Designing a nanobody against a carboxymuconolactone decarboxylase-like protein

The starting design is a nanobody that rests its CDR2 and CDR3 loops on a mostly helical face of its target, a bacterial carboxymuconolactone decarboxylase-like domain-containing protein.

Target sequence: MKKYNPRLQAAIFEVVDNQMSAGDPPETKETFERLLGEGFSKEDVKKLIGQAICVEIYCIGKYREEFDRERYIRNLRNLPKEPEE

Starting nanobody: QVQLQESGGGLVQAGGSLRLSCAASGGTFSRYTMGWFRQAPGKEREFVAASQSLFSQTYYADSVRGRFTISRDNAKNTVYLEMNSLKPEDTAVYYCAAASDLNLFVRAPDDYDFWGQGTQVTVSS

Predicted complex (target, then binder):
Amino acid sequence: MKKYNPRLQAAIFEVVDNQMSAGDPPETKETFERLLGEGFSKEDVKKLIGQAICVEIYCIGKYREEFDRERYIRNLRNLPKEPEE
Amino acid sequence: QVQLQESGGGLVQAGGSLRLSCAASGGTFSRYTMGWFRQAPGKEREFVAASQSLFSQTYYADSVRGRFTISRDNAKNTVYLEMNSLKPEDTAVYYCAAASDLNLFVRAPDDYDFWGQGTQVTVSS
């Protein structure tokens, strides 16, 4: 995320926190813990997961798709690699 | 053009429970984030809970977490707020609101596009 938008970042971080609290998808918390173990800071992990969230938002807005759970999980597992559409 | 109609408000003693309903018409209900807000006299409208269509997530204000539950029934185009362990501080007019599935700002009333007329909840001590 090159452009800084604190309001948007806070909203995305809350999505990440809610996924982890609900355990849905369970891969979000698993990814969070994995990336912490790889040496990323807590804030950087949320930013990385946020990139996968942004792909879903982009696809919904641009292509009028529904949330693609399989793509989201695949992108989570591949982090820190840049998420793909 | 989404119309929202709340129901289920009323007078209840502290410690009691109520279930609010909000029936939606117009638009594609499954594509809306649905929120509940409340406004007590002399106070600003405040966030209570939201059912976000994107990621199928629920959000709660800290003051109601563990006591209130939001749920939705897309087949009936209805969102619910189950309120348990009610306190006099919960006394307010409760409003249902709807926003696009692209709205990430679920706690901000200014980001909701459609509003109901409200239903009064009064919790006596």
């Amino acid at each position: 995320m090159k452009k800084y938008n604190p309001r948007l970042q806070a909203a995305i971080f809350e999505v990440v926190d809610n996924q982890m609290s609900a355990g849905d998808p369970p891969e979000t918390k698993e990814t969070f813990e994995r990336l912490l173990g790889e040496g990323f800071s807590k804030e950087d992990v949320k930013k990385l997961i946020g990139q996968a969230i942004c792909v879903e938002i982009y696809c919904i807005g641009k292509y009028r798709e529904e949330f693609d759970r399989e793509r989201y999980i695949r992108n989570l597992r591949n982090l820190p690699k840049e998420p793909e559409e | 053009q989404v119309q929202l109609q709340e129901s289920g408000g009323g007078l209840v003693q502290a410690g009691g429970s109520l279930r609010l309903s909000c029936a939606a018409s117009g638009g594609t209900f499954s594509r809306y984030t649905m929120g509940w807000f409340r406004q007590a006299p002399g106070k600003e409208r405040e966030f209570v809970a939201a059912s976000q269509s994107l990621f199928s997530q629920t959000y709660y204000a800290d003051s109601v977490r563990g006591r209130f539950t939001i749920s939705r029934d897309n087949a009936k185009n209805t969102v619910y707020l189950e309120m348990n362990s009610l306190k006099p501080e919960d006394t307010a007019v409760y409003y249902c609101a709807a926003a696009s599935d692209l709205n990430l700002f679920v706690r901000a009333p200014d980001d909701y596009d459609f509003w109901g007329q409200g239903t009064q909840v009064t919790v006596s001590s």

Numbering runs sequentially along each chain. In CDR2, Phe55 lies against target Val15, Ile53, Glu56 and Phe67, and Tyr59 against target Glu14 and Asn18. Binder Gln57 touches target Gln19 and hydrogen-bonds to the backbone of target Asp24. In CDR3, Leu102 covers target Ile60 and Gly61, Leu104 meets target Ile57, and Phe105 rests on target Arg7, Leu8 and Ala11. Salt bridges join binder Arg107 to target Glu14 and binder Asp111 to target Arg7.

All structures and binding effects here are computed, not measured, and may be mistaken. Each design is built from and compared with the current lead, initially this nanobody.

1. Problem: What happens if we mutate Arg31 to Asn and Tyr59 to Leu? Solution: The predicted effect is negative. Asn removes a positive CDR1 charge near target Arg64, while Leu gives up the ring lying on target Glu14 and Asn18. The lost packing may outweigh any relief from repulsion, but the design has no reliable modelled position, so its new contacts are unknown.

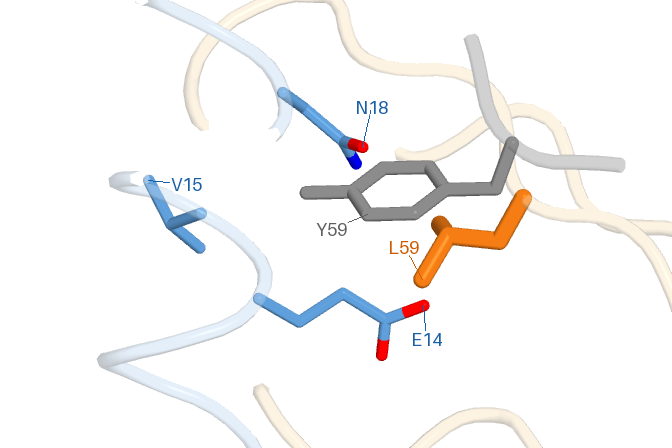
Tyr59 to Leu, with the old side chain gray, the new one orange, and target Glu14, Val15 and Asn18 blue. Each close-up shows one of several predicted models, with close polar atoms joined by dashes; some don't hold up in repeat predictions, and the text doesn't count them.

2. Problem: How does Tyr59 to Leu fare alongside Asp111 to Tyr? Solution: This pair is expected to reduce affinity greatly. Besides losing the ring at 59, the binder loses the carboxylate that pairs with target Arg7. Weakening two separate attachment points could explain the drop, though where the new side chains settle is uncertain.

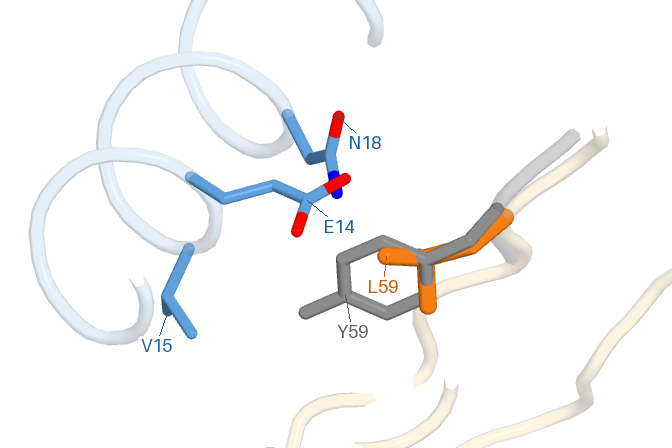
Tyr59 to Leu beside target Glu14, Val15 and Asn18.

3. Problem: What follows from Tyr59 to Phe with Ala108 to Gln? Solution: Predicted affinity falls. Phe keeps the ring but drops the hydroxyl, which may suit the polar target residues Glu14 and Asn18. Gln adds bulk where Ala only grazes target Arg7. Without a dependable structure, either mutation could be responsible.

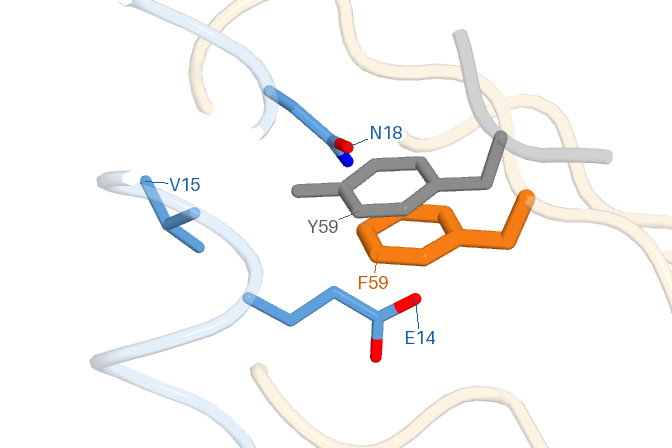
Tyr59 to Phe with target Glu14, Val15 and Asn18.

4. Problem: What do Arg31 to Trp and Leu102 to Trp do together? Solution: Their predicted effect is strongly negative. One large indole replaces the charge near target Arg64, and another replaces the leucine on target Ile60 and Gly61. Crowding is plausible, but no trustworthy arrangement emerges to confirm it.

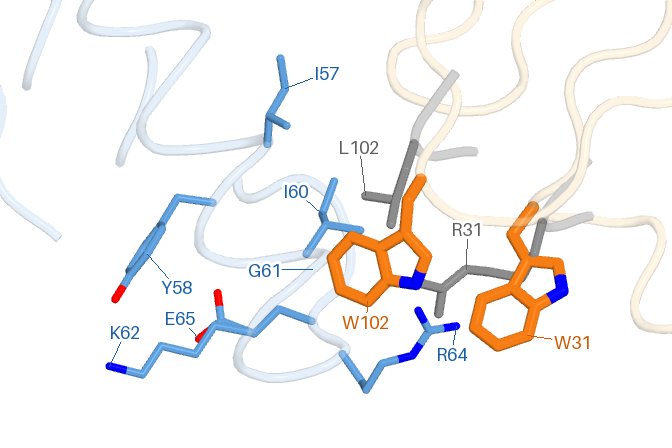
Arg31 to Trp and Leu102 to Trp, overlaid on the current lead's pose, near target Ile60, Gly61 and Arg64.

5. Problem: How does the binder respond to Arg31 to Gln, Phe55 to Trp and Phe105 to Tyr? Solution: A large loss of affinity is expected. Both phenylalanines occupy largely nonpolar patches, around target Val15 and Phe67 for the first and target Leu8 and Ala11 for the second. A wider ring or an added hydroxyl may fit poorly, although the new contacts cannot be established.

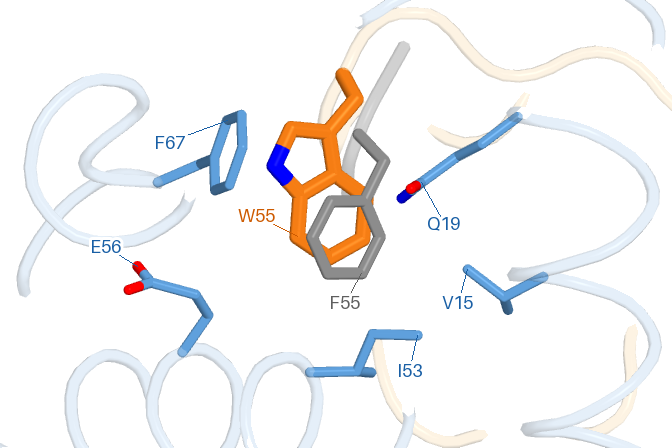
Phe55 to Trp, overlaid on the current lead's pose, among target Val15, Ile53, Glu56 and Phe67.

6. Problem: What comes of Gln57 to Ile with Leu104 to Met? Solution: These mutations are expected to reduce affinity. An Ile side chain cannot hydrogen-bond to the backbone of target Asp24, and Met is more flexible than the Leu resting on target Ile57. Either could loosen the fit, and the modelled complex is too uncertain to say which.

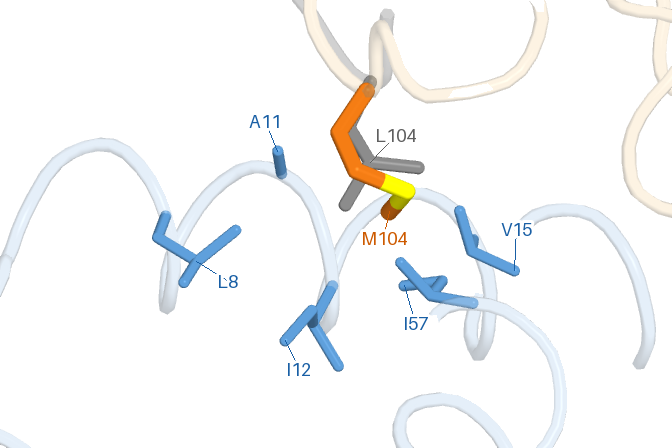
Leu104 to Met near target Leu8, Ala11, Ile12 and Ile57.

7. Problem: Where do Leu102 to Val and Asp111 to Asn take us? Solution: The predicted effect is negative. Val has less reach toward target Ile60, and Asn keeps the shape of Asp without its charge. Losing the salt bridge to target Arg7 is a reasonable explanation, with no firm structure to check it against.

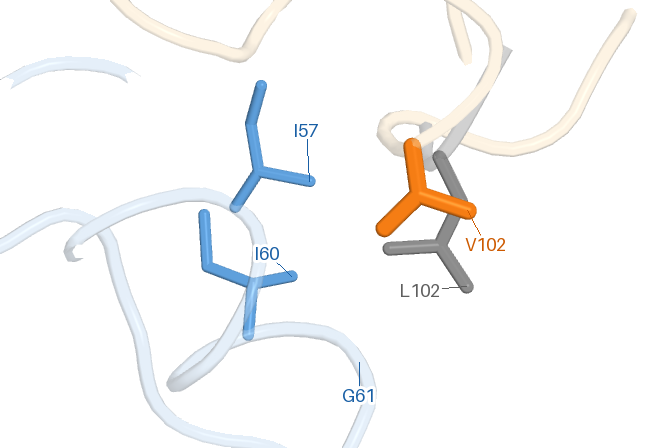
Leu102 to Val beside target Ile57, Ile60 and Gly61.

8. Problem: What should we expect from Phe55 to Tyr, Tyr59 to Phe and Asp111 to Arg? Solution: Predicted affinity drops sharply. A hydroxyl appears on one CDR2 ring and leaves the other, while the partner of target Arg7 turns positive. Repulsion between the arginines may contribute, but the binder's placement is unresolved.

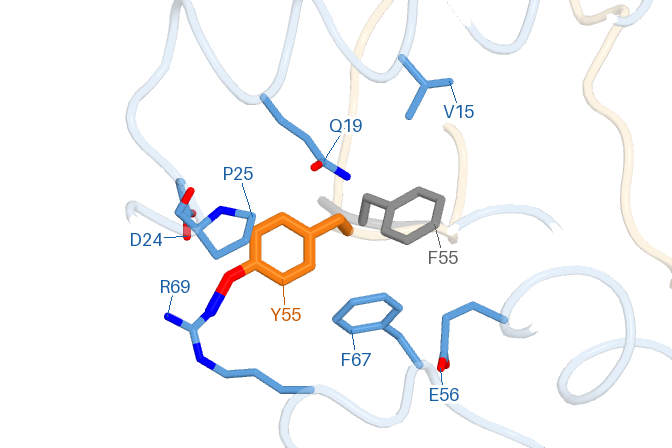
Phe55 to Tyr among target Val15, Gln19, Glu56 and Phe67.

9. Problem: What if Phe55 to Tyr comes with Tyr59 to Ser? Solution: The predicted effect is again strongly negative. Ser retains a hydroxyl but is probably too short to cover target Glu14 and Asn18 as the ring does. The new contacts are unknown, and the mutation at 55 may share the cost.

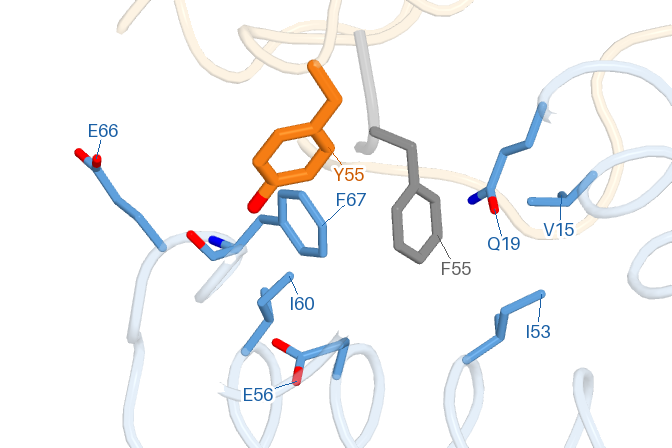
Phe55 to Tyr, overlaid on the current lead's pose, near target Val15, Ile53, Glu56 and Phe67.

10. Problem: How do Arg31 to Gly, Phe55 to Val and Leu102 to Glu play out? Solution: Together they are expected to reduce affinity substantially. Val offers much less surface to the patch around target Val15 and Phe67, Gly may loosen CDR1, and Glu replaces a nonpolar contact with target Ile60. With no settled pose, these possible costs cannot be separated.

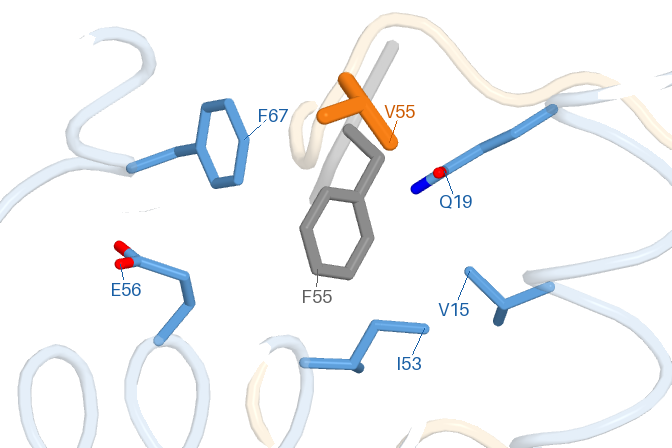
Phe55 to Val among target Val15, Ile53, Glu56 and Phe67.

11. Problem: What is the effect of Leu102 to Ser with Leu104 to Tyr? Solution: Much weaker binding is predicted. The two leucines cover a nonpolar stretch including target Ile57 and Ile60. Ser would cover less of it and Tyr may be too bulky, though the design cannot be positioned reliably.

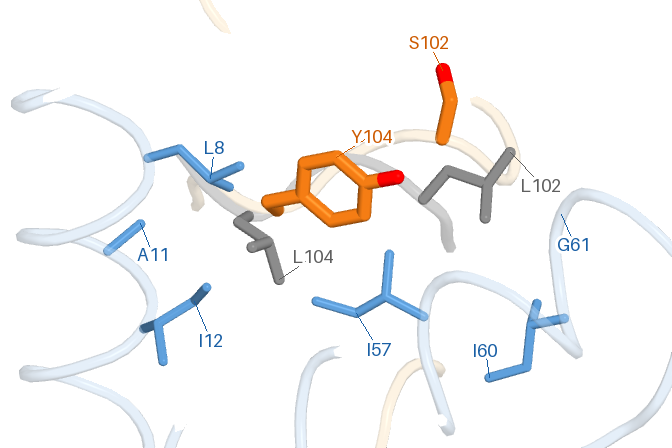
Leu104 to Tyr and Leu102 to Ser near target Leu8, Ala11, Ile57 and Ile60.

12. Problem: What results from Asp101 to Thr, Leu102 to Ile and Phe105 to Trp? Solution: The combination is expected to reduce affinity. Two residues that branch close to the backbone replace ones near target Ile60, and a larger ring replaces the one on target Arg7, Leu8 and Ala11. CDR3 may fit less well, but its new contacts remain undetermined.

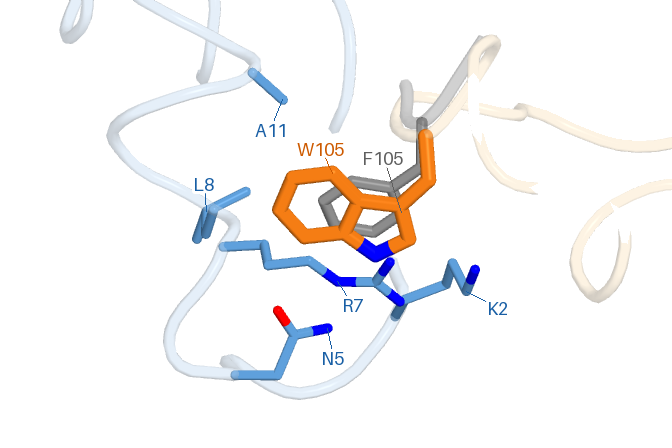
Phe105 to Trp beside target Asn5, Arg7, Leu8 and Ala11.

13. Problem: How does Phe55 to Tyr behave with Leu102 to Gly? Solution: The predicted effect is neutral, so the current lead stays. Tyr55 shifts onto target Ile57 and Ile60, which Gly102 now largely leaves free. Binder Arg31 gains a hydrogen bond to the backbone of target Ile60 and packing against target Arg64, while binder Leu54 loses target Ile57 and binder Tyr59 loses target Asn18. Gains appear to balance losses, suggesting that the effect of Tyr55 depends on its neighbors.

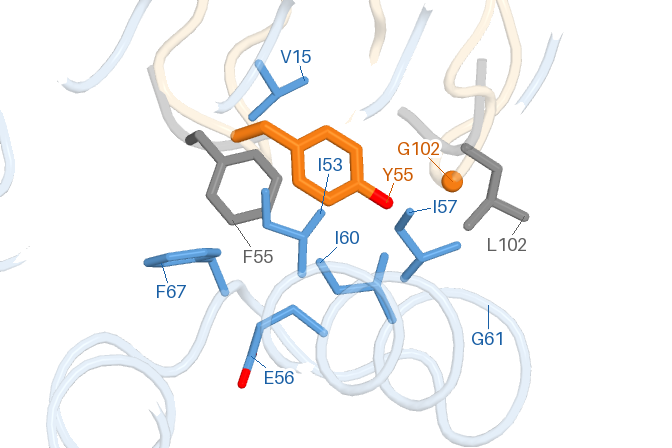
Phe55 to Tyr and Leu102 to Gly with target Val15, Ile57, Ile60 and Phe67.

14. Problem: What changes with Leu54 to Ile and Phe105 to Pro? Solution: Affinity is expected to stay about the same, and neither mutation is kept. Position 54 moves from target Ile57 to target Ile60, and Pro touches the same residues as Phe. Binder Leu104 picks up target Leu8 and Ile12, perhaps making up for the smaller ring, while binder Tyr59 loses target Asn18.

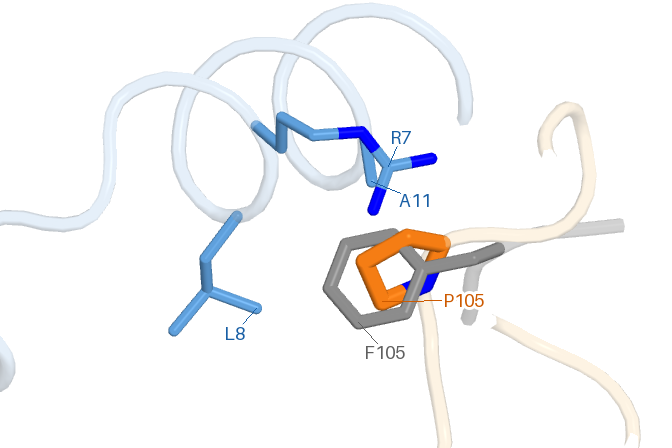
Phe105 to Pro beside target Arg7, Leu8 and Ala11.

15. Problem: What do we get from Ser53 to Lys and Ser56 to His? Solution: The pair is expected to enhance affinity, and this design becomes the current lead. Neither serine has a lasting contact with the target. Lys53 now forms a salt bridge with target Glu66, and His56 lies against target Phe67. The longer side chains seem to extend the interface along this target loop, matching charge to opposite charge and ring to ring.

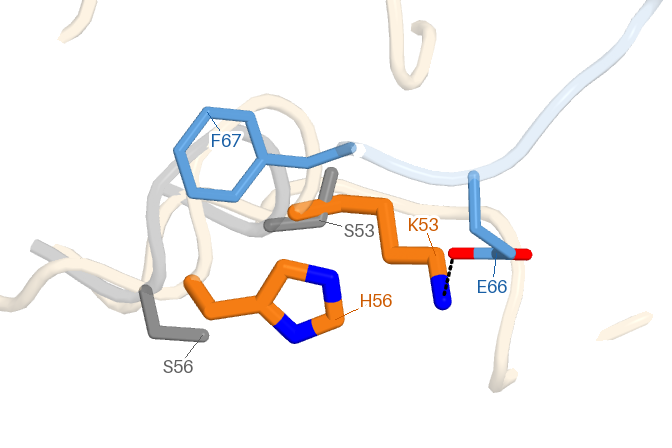
Ser56 to His and Ser53 to Lys with target Glu66 and Phe67.

16. Problem: How do Phe55 to Leu, Tyr59 to Trp and Leu102 to Glu compare with the current lead? Solution: The predicted effect is positive, and all three carry forward. Leu55 keeps target Val15 and Phe67 but releases target Ile53 and Glu56. Trp59 spans target Glu14 and Asn18 and adds target Val15, while Glu102 leaves target Ile60 and Gly61 for target Met1. Binder His56 gains a hydrogen bond to target Glu66, binder Gln57 loses its bonds to target Asn18 and Asp24, and binder Leu104 trades target Ile57 for target Ala11. The broader ring at 59 may help offset the losses, but no mutation can be credited alone.

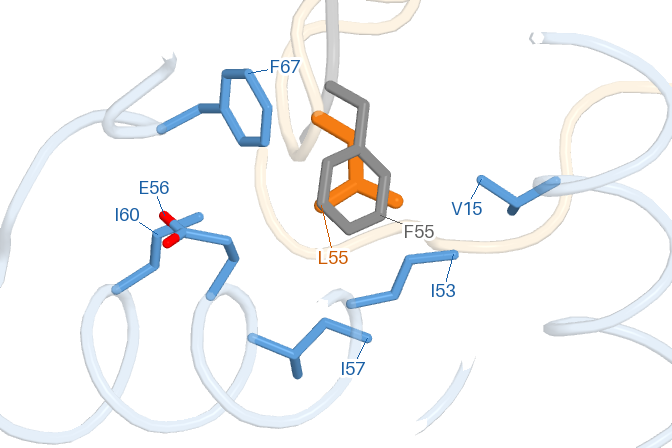
Phe55 to Leu among target Val15, Ile53, Glu56 and Phe67.

17. Problem: What happens with Phe105 to Leu and Tyr112 to Arg? Solution: A steep fall in affinity is predicted. In the current lead, Phe105 touches target Asn5 and Ala11, whereas Tyr112 has no persistent target partner. Leu may fit that patch poorly, or Arg may disturb the shape of CDR3. No dependable structure distinguishes the two.

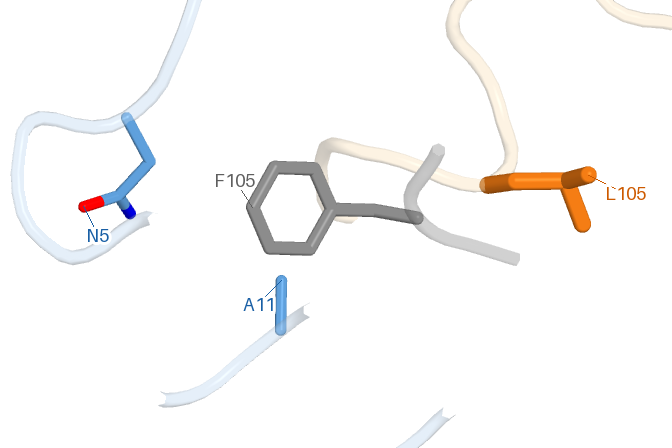
Phe105 to Leu, overlaid on the current lead's pose, beside target Asn5 and Ala11.

18. Problem: What follows from Arg107 to Thr and Asp111 to Ala? Solution: These mutations are expected to enhance affinity, and both join the current lead. The original salt bridges have already lapsed: Arg107 only brushes target Glu14, and Asp111 has no stable target contact. Thr107 now hydrogen-bonds to target Glu14, while Ala111 stays unengaged. Binder Asp110 forms a salt bridge with target Arg7, binder Gln57 regains the backbone of target Asp24, and binder Leu104 returns to target Ile57. The smaller side chains may let the loops settle more favorably.

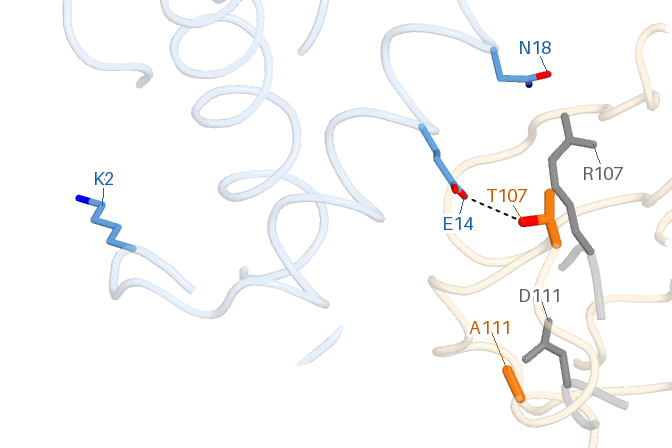
Arg107 to Thr and Asp111 to Ala with target Lys2, Glu14 and Asn18.

19. Problem: How does the binder take Gln57 to Lys with Asp110 to Glu? Solution: The predicted effect is strongly negative, and neither is kept. Lys puts a charge where a neutral amide meets target Gln19 and the backbone of target Asp24. Glu preserves the charge facing target Arg7 but lengthens its reach. Either contact may need precise geometry, although the new arrangement is unclear.

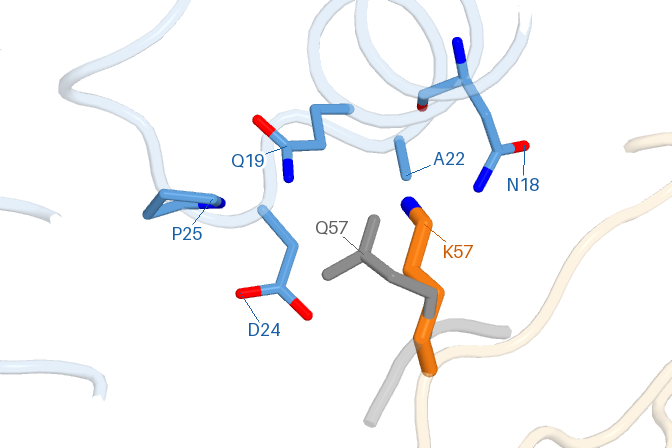
Gln57 to Lys, overlaid on the current lead's pose, near target Asn18, Gln19 and Asp24.

Design 18 is the best overall and is predicted to bind far better than the start. It carries Ser53 to Lys, Phe55 to Leu, Ser56 to His, Tyr59 to Trp, Leu102 to Glu, Arg107 to Thr and Asp111 to Ala.

Final sequence: QVQLQESGGGLVQAGGSLRLSCAASGGTFSRYTMGWFRQAPGKEREFVAASQKLLHQTWYADSVRGRFTISRDNAKNTVYLEMNSLKPEDTAVYYCAAASDENLFVTAPDAYDFWGQGTQVTVSS

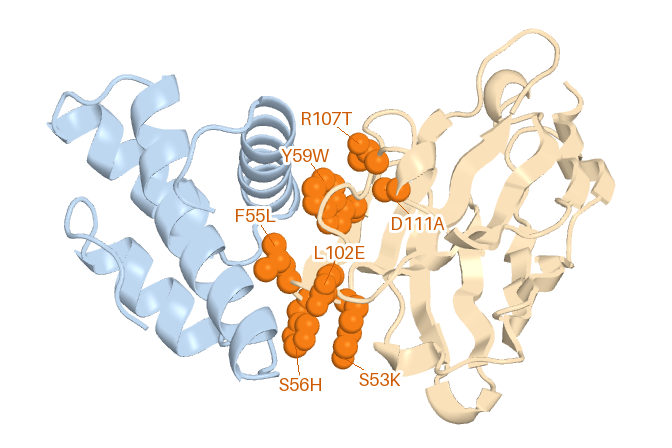
The final complex, with the target pale blue, the binder pale orange, and side chains that differ from the start as orange spheres.

What does this target want from a binder? In CDR2, the predictions favor a positive charge at 53 and a hydrogen-bonding ring at 56, facing target Glu66 and Phe67. They favor a nonpolar Leu or Phe at 55 against target Val15 and Phe67, and a broad aromatic at 59 across target Glu14, Val15 and Asn18. A neutral amide at binder position 57 reaches the backbone of target Asp24, and the backbone of binder Thr58 bonds to target Asn18.

Nonpolar side chains at binder positions 54, 104 and 105 cover target Ile60, Ile57 and Ala11. CDR3 also supplies a small hydrogen-bond donor at 107 for target Glu14 and an aspartate at 110 for target Arg7.

The predictions discourage Leu, Ser or Phe at binder position 59, Trp or Val at 55, Ile or Lys at 57, Met or Tyr at 104, and mutating whichever aspartate pairs with target Arg7. All of these preferences come from combined mutations, so each may depend on the surrounding residues.